# Nanobody variants against a Ner DNA-binding domain

The target was the Ner winged helix-turn-helix DNA-binding domain-containing protein from Oceanospirillaceae.

Target sequence: MSKTISAHSVQDDWSRQRVLFAVRDKGISFAELARRHGYQNPRTLYNVFYAPYPKAQKIIADFLEVNPEEIWPSRYQAGFAA

Starting nanobody, numbered sequentially along the chain: QVQLVESGGGLVQAGGSLRLSCAASGFTFPITAMHWYRQAPGKEREWVAAIIVDDGDIHYADSVKGRFTISRDNAKNTVYLQMNSLKPEDTAVYYCNVPNETEEYYFEPYWGQGTQVTVSA

Here is the predicted structure of the unmutated complex.
């Protein structure tokens, strides 16, 4: 049983701009990433910037080859295993 | 004109239930997600729940998980929040929210006017 004090705030998350630039640096637009994952409306993926959206967080993180906790530490707080 | 109209708020005793509704109208583009937020007096507005239209994915804040259920009526562009096992800590103005996202820019989301929920001990 772990008792964890989380220091992560939204300020520790990657900015929207950083995420979008990182995806484009990998060679495709954010909209194209969405289309590749079956979204009929690619704007759906942008909902990740408004509120927690685990599916989209994983899609983006997998494409960028990092853990989603690195991009949105505020969303992956202590108690993860519970 | 874009409108988000919340209803269903009220006064209820702890342990009780309320069902909130939010009707969306006047949008010229497909809605991709609908959210509930809440704001208690003296606190920042906090996210409560989301439903993603395209994939049907649903997410909740930890504080309401297991007690609140979000659902959507696609035919009417209406989202609901069923709130069970209400606690005094759930007292807040509840807001409906629809993201206004474009590919290159963040725009402020659309907000309803809110509906008051008061849970008495």
């Amino acid at each position: 049983m772990s008792k964890t004090i989380s220091a992560h705030s939204v300020q520790d998350d990657w900015s929207r701009q950083r995420v979008l630039f990182a995806v484009r640096d990998k060679g495709i637009s954010f909209a194209e990433l969405a289309r590749r994952h079956g979204y009929q409306n690619p704007r759906t993926l942008y909902n990740v910037f408004y509120a927690p959206y685990p599916k989209a967080q994983k899609i983006i993180a997998d494409f960028l080859e990092v853990n989603p906790e690195e991009i949105w530490p505020s969303r992956y707080q202590a108690g993860f295993a519970a | 004109q874009v409108q988000l109209v919340e209803s269903g708020g009220g006064l209820v005793q702890a342990g009780g239930s309320l069902r909130l509704s939010c009707a969306a109208s006047g949008f010229t583009f497909p809605i991709t997600a609908m959210h509930w937020y809440r704001q208690a007096p003296g606190k920042e507005r906090e996210w409560v729940a989301a439903i993603i239209v395209d994939d049907g994915d649903i997410h909740y804040a930890d504080s309401v998980k297991g007690r609140f259920t979000i659902s959507r009526d696609n035919a009417k562009n209406t989202v609901y929040l069923q709130m069970n096992s209400l606690k005094p800590e759930d007292t807040a103005v509840y807001y409906c929210n629809v993201p206004n996202e474009t590919e290159e820019y963040y725009f402020e989301p659309y907000w309803g006017q809110g509906t008051q929920v008061t849970v008495s001990a």

All structures and changes in binding described here were computational predictions, unconfirmed by measurement.

## Packing at the target's Y50 and Y53

The first variant swapped P to I at position 99 in CDR3, where the proline rested against the target's Y50. Binding-wise, it was predicted to be essentially unchanged, and the starting design remained the incumbent, the best design so far. Isoleucine lay against the same ring, suggesting that either nonpolar side chain could do the job. The binder gained some packing elsewhere but lost hydrogen bonds from its D54, N100 and T102.

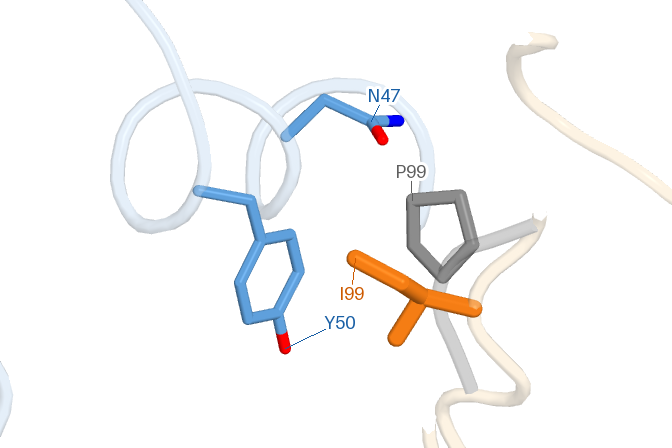
P to I at position 99 near the target's N47 and Y50, with the old side chain gray, the new one orange and target residues blue. Each close-up shows one of several predicted models, with close polar atoms joined by dashes; the description keeps to bonds found in a majority of the models.

Next came H to I at position 59 in CDR2, where the histidine packed against the target's Y53 and P54. With this swap introduced, binding was predicted to improve, and the variant became the incumbent. Isoleucine kept those contacts and also reached the target's P52. A branched hydrocarbon probably suited this loop of proline and tyrosine rings, at least in this pose.

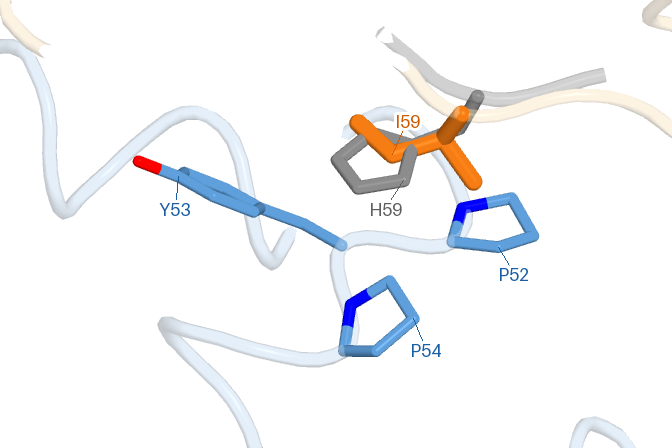
H to I at position 59, beside the target's P52, Y53 and P54.

## Contacts across the three binding loops

One variant combined T to D at position 32, D to T at position 55 and N to A at position 100. In CDR1, T32 had packed on the target's R43 and T44 and hydrogen-bonded to its N47. In CDR2, D55 had hydrogen-bonded to the target's Y39 and Y53 and formed a salt bridge with its K55, while N100 in CDR3 only grazed the target's R43 and Y50.

The changes hurt predicted binding badly and were dropped. No reliable complex emerged, so there were no new contacts to inspect. Disturbing polar contacts in both CDR1 and CDR2 was a plausible cause, but no swap could be singled out.

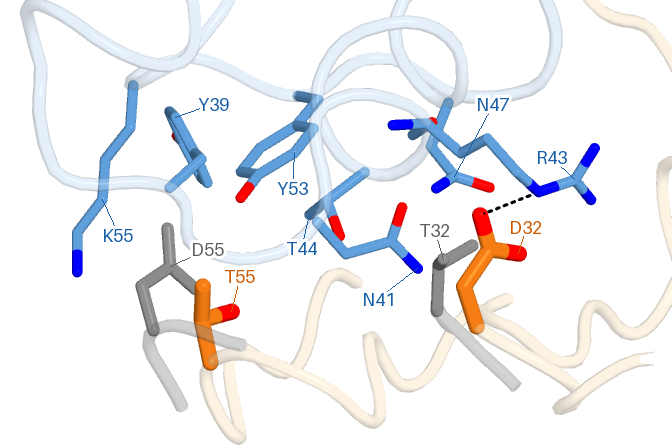
T to D at position 32 and D to T at position 55, with the target's Y39, R43, N47, Y53 and K55 among the residues drawn.

Another paired D to Y at position 55 with E to Y at position 101. Like D55, the CDR3 residue E101 held a salt bridge, in its case with the target's R16. It also packed on the target's Y46 and Y50, hydrogen-bonded to the latter, and bonded through its backbone to the target's R43. Predicted target engagement fell far below the incumbent's, and the placement of the binder became uncertain. Bulky neutral rings could replace neither salt bridge, which may explain the result.

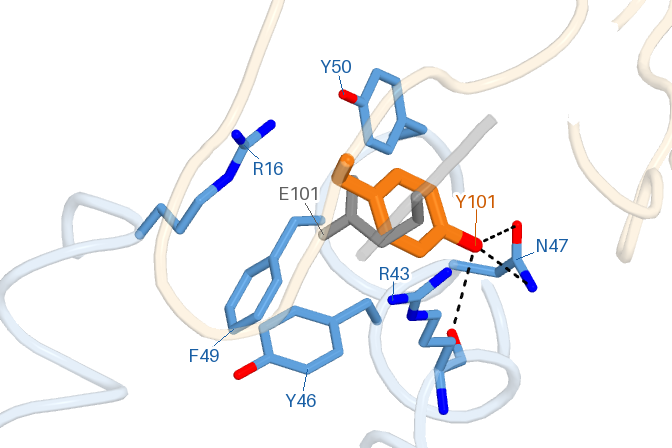
E to Y at position 101, near the target's R16, R43, Y46 and Y50.

The following variant carried A to P at position 33, I to L at position 52 and D to S at position 57. A33 in CDR1 had brushed the target's N47, and I52 and D57 in CDR2 both leaned on its Y53. The set amounted to a large predicted loss for binding, with no dependable pose. Proline may have strained CDR1, or the other swaps may have loosened the fit around the tyrosine, but the effects could not be separated.

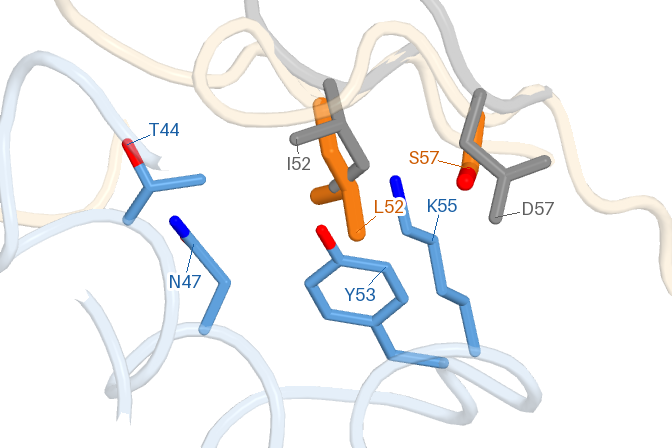
I to L at position 52 and D to S at position 57, laid onto the earlier design's pose near the target's T44, N47, Y53 and K55.

I to R at position 59 was then tried with E to V at position 101. The isoleucine had covered the target's P52, Y53 and P54, and the glutamate had engaged its R16, R43, Y46 and Y50. In terms of predicted binding, the variant was severely impaired and was set aside. Arginine touched only the target's P54. Valine kept the backbone bond to the target's R43 and packed on its R43 and Y46, but lost the salt bridge and the contact with its Y50. Both sites gave up interactions, so either could have been responsible.

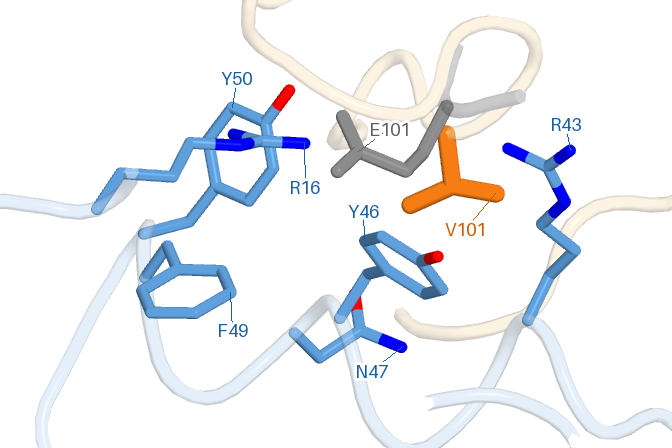
E to V at position 101, with the target's R16, R43, Y46 and Y50 around it.

A single swap, Y to N at position 106, replaced a CDR3 ring that made only glancing contact with the target's Y50. With asparagine there, binding was expected to stay about the same, and the incumbent was retained. The new residue found no stable partner, though the binder's E101 gained packing on the target's R43. The tyrosine had apparently contributed little.

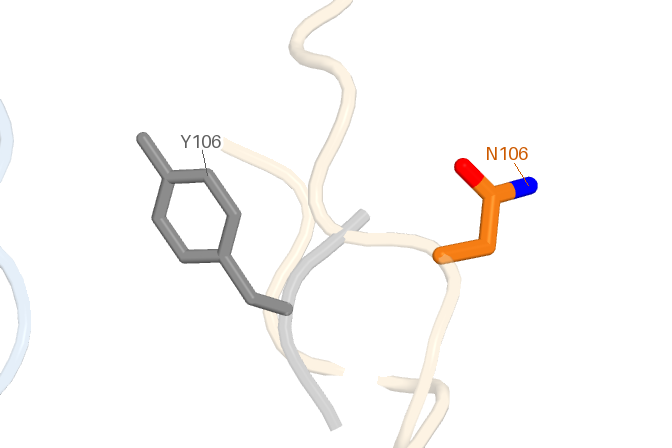
Y to N at position 106, with the old binder laid onto the new pose and no target residue close enough to draw.

## The CDR2 aspartates and the CDR3 edge

The next variant brought together D to Y at position 54, D to Q at position 57 and T to D at position 102. D54 in CDR2 had nestled against the target's Y39, Q40 and T44, hydrogen-bonding to T44 and to the backbone of Q40 and N41. The binder's D57 lay on the target's Y53, and T102 in CDR3 skimmed its R16, R43 and Y46. The combination sharply hurt predicted binding and gave no trustworthy pose. Position 54 had the most to lose, although this variant alone could not establish the cause.

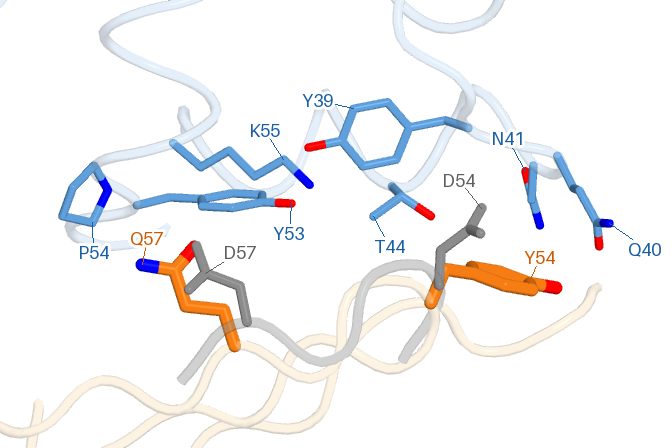
D to Y at position 54 and D to Q at position 57, near target residues including Y39, Q40, N41, T44 and Y53.

D to Q at position 54 changed only the aspartate that bonded to the target's Q40, N41 and T44. Modelled engagement was reduced relative to the incumbent, which stayed in place. Glutamine still packed on the target's Y39 and bonded to the backbone of its G38 and Q40, but no longer engaged its N41 or T44. The binder's D55 also lost its bond to the target's Y53. Backbone amides and a hydroxyl at the start of a helix often suit a short carboxylate, and the longer, neutral glutamine probably fitted less well.

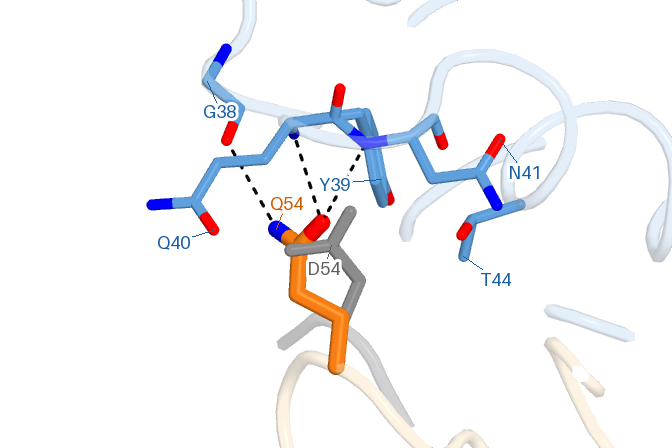
D to Q at position 54, beside the target's G38, Y39, Q40, N41 and T44.

D to Y at position 54 then appeared with Y to K at position 105. The aspartate had held its network around the target's N41 and T44, whereas Y105 in CDR3 scarcely met the target's R16. The pair was a heavy predicted loss for binding, and no convincing complex formed. Lysine near an arginine might have been unfavorable, but the tyrosine at position 54 was shared with the earlier triple swap.

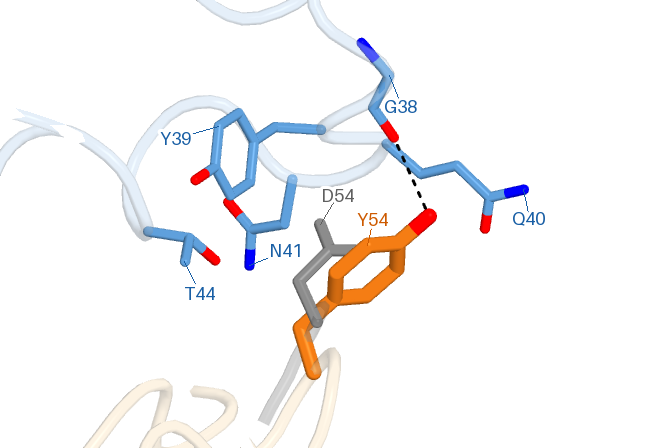
D to Y at position 54, shown with the target's stretch from G38 to N41 and its T44.

D to Y at position 54 was also tested alone, replacing the same contacts with the target's Y39, Q40, N41 and T44. Binding-wise, the variant was predicted to be greatly impaired, again without a reliable pose. This swap was therefore enough by itself to produce a loss like those of both combinations containing it. A large ring presumably could neither fit the site nor reproduce the carboxylate's hydrogen bonds.

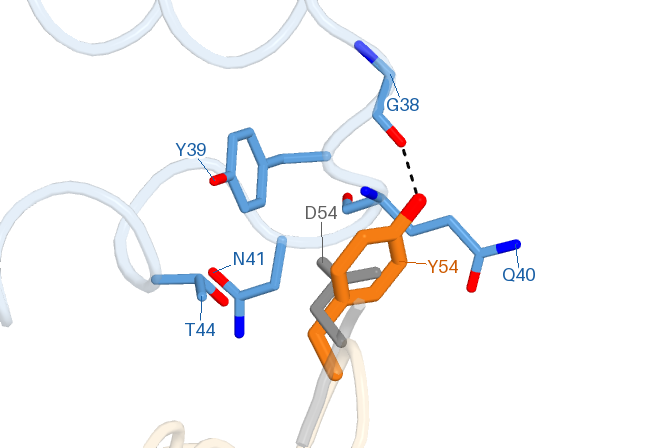
The single swap of D to Y at position 54, next to the target's Y39, Q40, N41 and T44.

Another variant joined D to A at position 55 with F to L at position 107. D55 had bonded to the target's Y39, Y53 and K55, and the backbone of F107 in CDR3 to its Y50. With both introduced, binding was predicted to weaken, so neither was kept. Leucine preserved the backbone bond, while alanine retained only packing on the target's Y39. The binder's D57 took over the bonds to the target's Y53 and K55, but its D54 lost packing on the target's Y39. That substitute network may have been an incomplete repair, though the leucine could also have contributed.

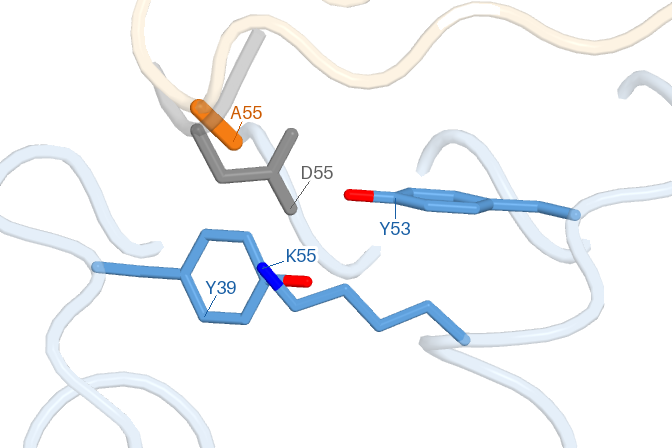
D to A at position 55, facing the target's Y39, Y53 and K55.

Y to T at position 106 again replaced the ring that lightly touched the target's Y50. The change was neutral for predicted binding and was not adopted. Threonine formed a hydrogen bond with the target's R16, but such a bond at the edge of an interface may be worth little more than the bonds to water it replaces.

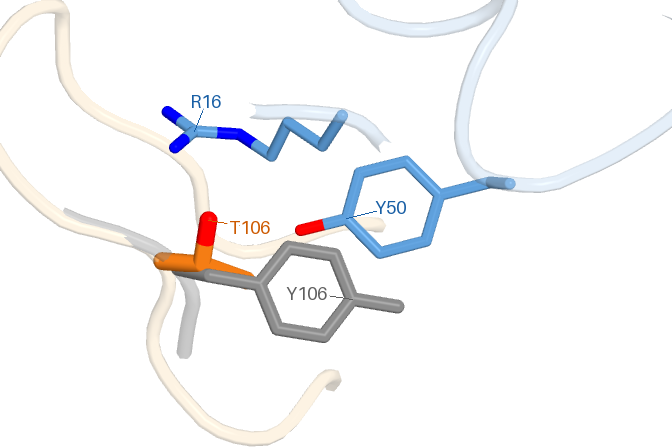
Y to T at position 106, near the target's R16 and Y50.

D to A at position 54 was then combined with E to P at position 103 and F to K at position 107. D54 had anchored the target's Q40, N41 and T44, E103 in CDR3 had grazed its R16, A31 and Y46, and F107 had made the backbone bond to its Y50. Computed engagement dropped far below the incumbent's. Alanine merely packed on the target's T44, proline rested on its Y46, and lysine hardly reached its Y50. Losing the aspartate's bonds fitted the other results at position 54, but the CDR3 swaps may have added to the damage.

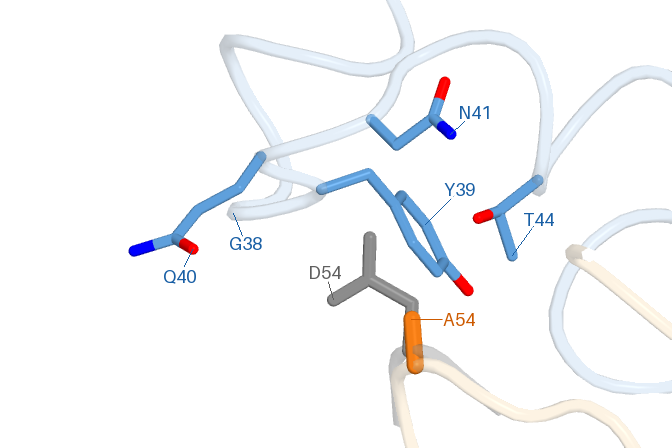
D to A at position 54, with the target's Y39, Q40, N41 and T44 nearby.

## Around the target's R43, N47 and Y50

The next variant carried A to S at position 33 and E to R at position 108. The alanine had only just reached the target's N47, and the CDR3 glutamate had no steady partner. Together they were a predicted gain for binding, and both passed into the new incumbent.

Serine hydrogen-bonded to the target's N47, while arginine made no lasting contact. The binder's H35 and N97 now engaged the target's Y50, which its E101 released. A small hydroxyl meeting an amide was an appealing explanation, but an indirect effect of the charge reversal could not be excluded.

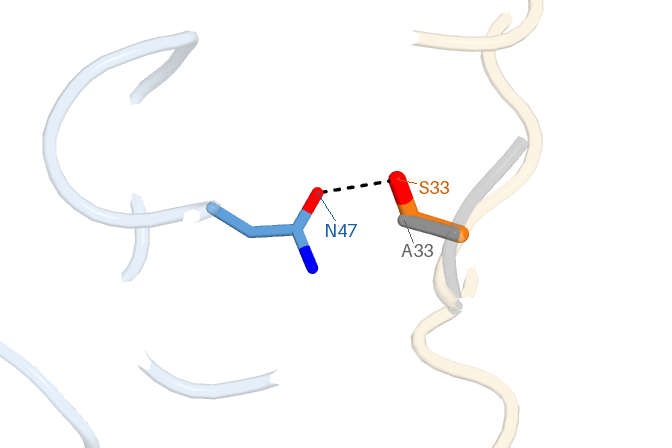
A to S at position 33, beside the target's N47.

F to G at position 29, I to H at position 59 and P to L at position 99 followed as a set. F29 in CDR1 had brushed the target's R43, I59 now lay on its Y53 and P54, and P99 rested on its Y50. Binding-wise, the variant was predicted to be improved, and it became the incumbent.

The pose shifted. Glycine made no steady contact, the restored histidine packed on the target's Y53, P54 and K55, and leucine stayed on its Y50. The binder's D54 gained a salt bridge with the target's R43, and P30 packed on that arginine. The binder's H35 moved from the target's Y50 to its A51, while T32 lost its packing. Freer loops may have let the binder settle differently, but no single swap could be credited, and the best residue at position 59 may have depended on the pose.

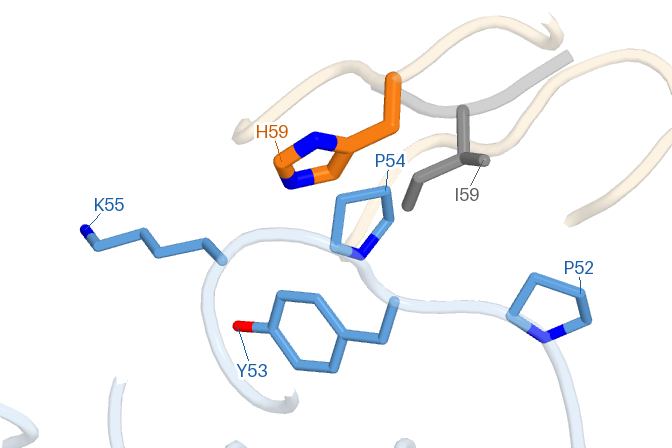
I to H at position 59, alongside the target's P52, Y53, P54 and K55.

Y to W at position 106 enlarged a ring that by now packed on the target's R16. With tryptophan introduced, binding was expected to stay about the same, and the tyrosine was kept. Tryptophan lay against the same arginine. As with asparagine and threonine earlier, the identity of this side chain seemed to matter little.

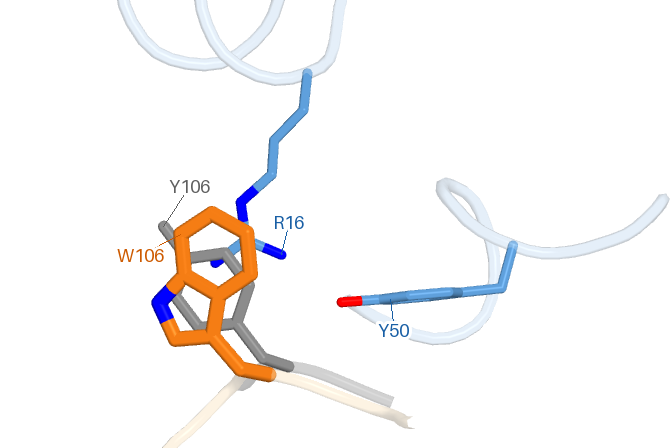
Y to W at position 106, with the target's R16 and Y50.

A further variant combined P to D at position 30, H to S at position 35 and L to S at position 99. These CDR1 and CDR3 residues had packed on the target's R43, A51 and Y50, respectively. The changes hurt predicted binding severely and were discarded. Aspartate added a salt bridge to the target's R43, but S35 lost contact and S99 only grazed the target's Y50. The binder's S33 also lost its bond to the target's N47. The new polar contacts, including one from the binder's D55 to the target's Y53, probably could not repay the lost packing.

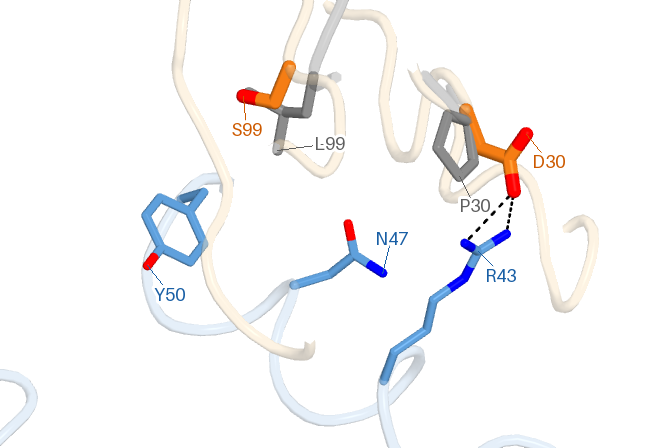
P to D at position 30 and L to S at position 99, near the target's R43, N47 and Y50.

I to Q at position 52 replaced a CDR2 side chain that leaned on the target's Y53. Predicted engagement was comparable to the incumbent's, so the isoleucine stayed. Glutamine kept that packing and also packed on and hydrogen-bonded to the target's N47. The binder's H35, D54 and E101 each lost some packing, which may have cancelled the benefit.

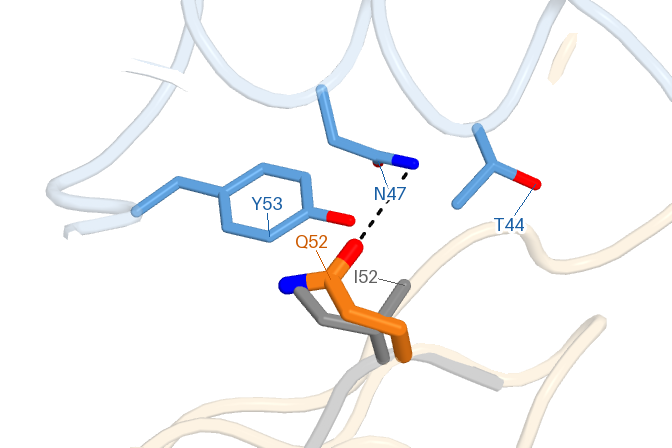
I to Q at position 52, among the target's T44, N47 and Y53.

## What the target wanted from a binder

The best design carried F to G at position 29, A to S at position 33, P to L at position 99 and E to R at position 108, with position 59 back at histidine. It was predicted to bind far better than the starting nanobody, with a confidently modelled interface.

Final sequence: QVQLVESGGGLVQAGGSLRLSCAASGFTGPITSMHWYRQAPGKEREWVAAIIVDDGDIHYADSVKGRFTISRDNAKNTVYLQMNSLKPEDTAVYYCNVLNETEEYYFRPYWGQGTQVTVSA

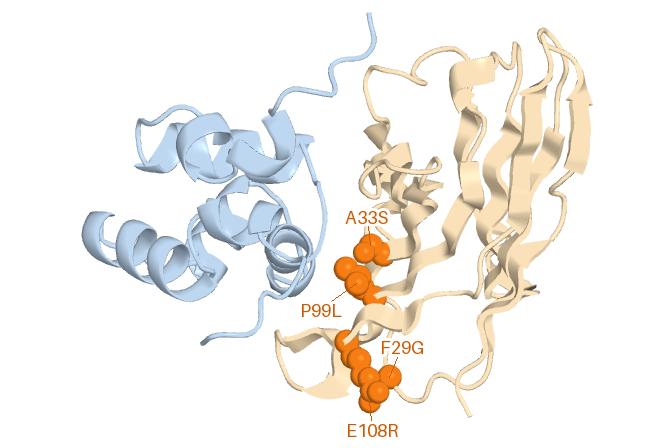
The whole final complex, with the target pale blue, the binder pale orange and side chains that differ from the start shown as orange spheres.

Most clearly, the predictions favored a short acidic side chain at binder position 54, which in the final pose bonded to the target's T44 and paired with its R43. The binder's E101 also paired with that arginine. Small hydroxyl-bearing residues at binder positions 32 and 33 met the target's N47.

The favored designs also covered the target's rings. A nonpolar residue at binder position 99 lay on the target's Y50, and F107 spanned the helix from the target's R43 to Y50. The binder's framework W47, together with I52 and either histidine or isoleucine at position 59, covered the target's loop from P52 to P54. Position 106 tolerated varied side chains, and position 52 accepted glutamine.

The predictions argued against lengthening or enlarging D54. On the weaker evidence of combined swaps, they also disfavored removing the acids at binder positions 55 and 101, placing arginine at 59, or shrinking 35 and 99 to serine. They favored designs that kept this packing intact, since an extra hydrogen bond or salt bridge did not reliably help.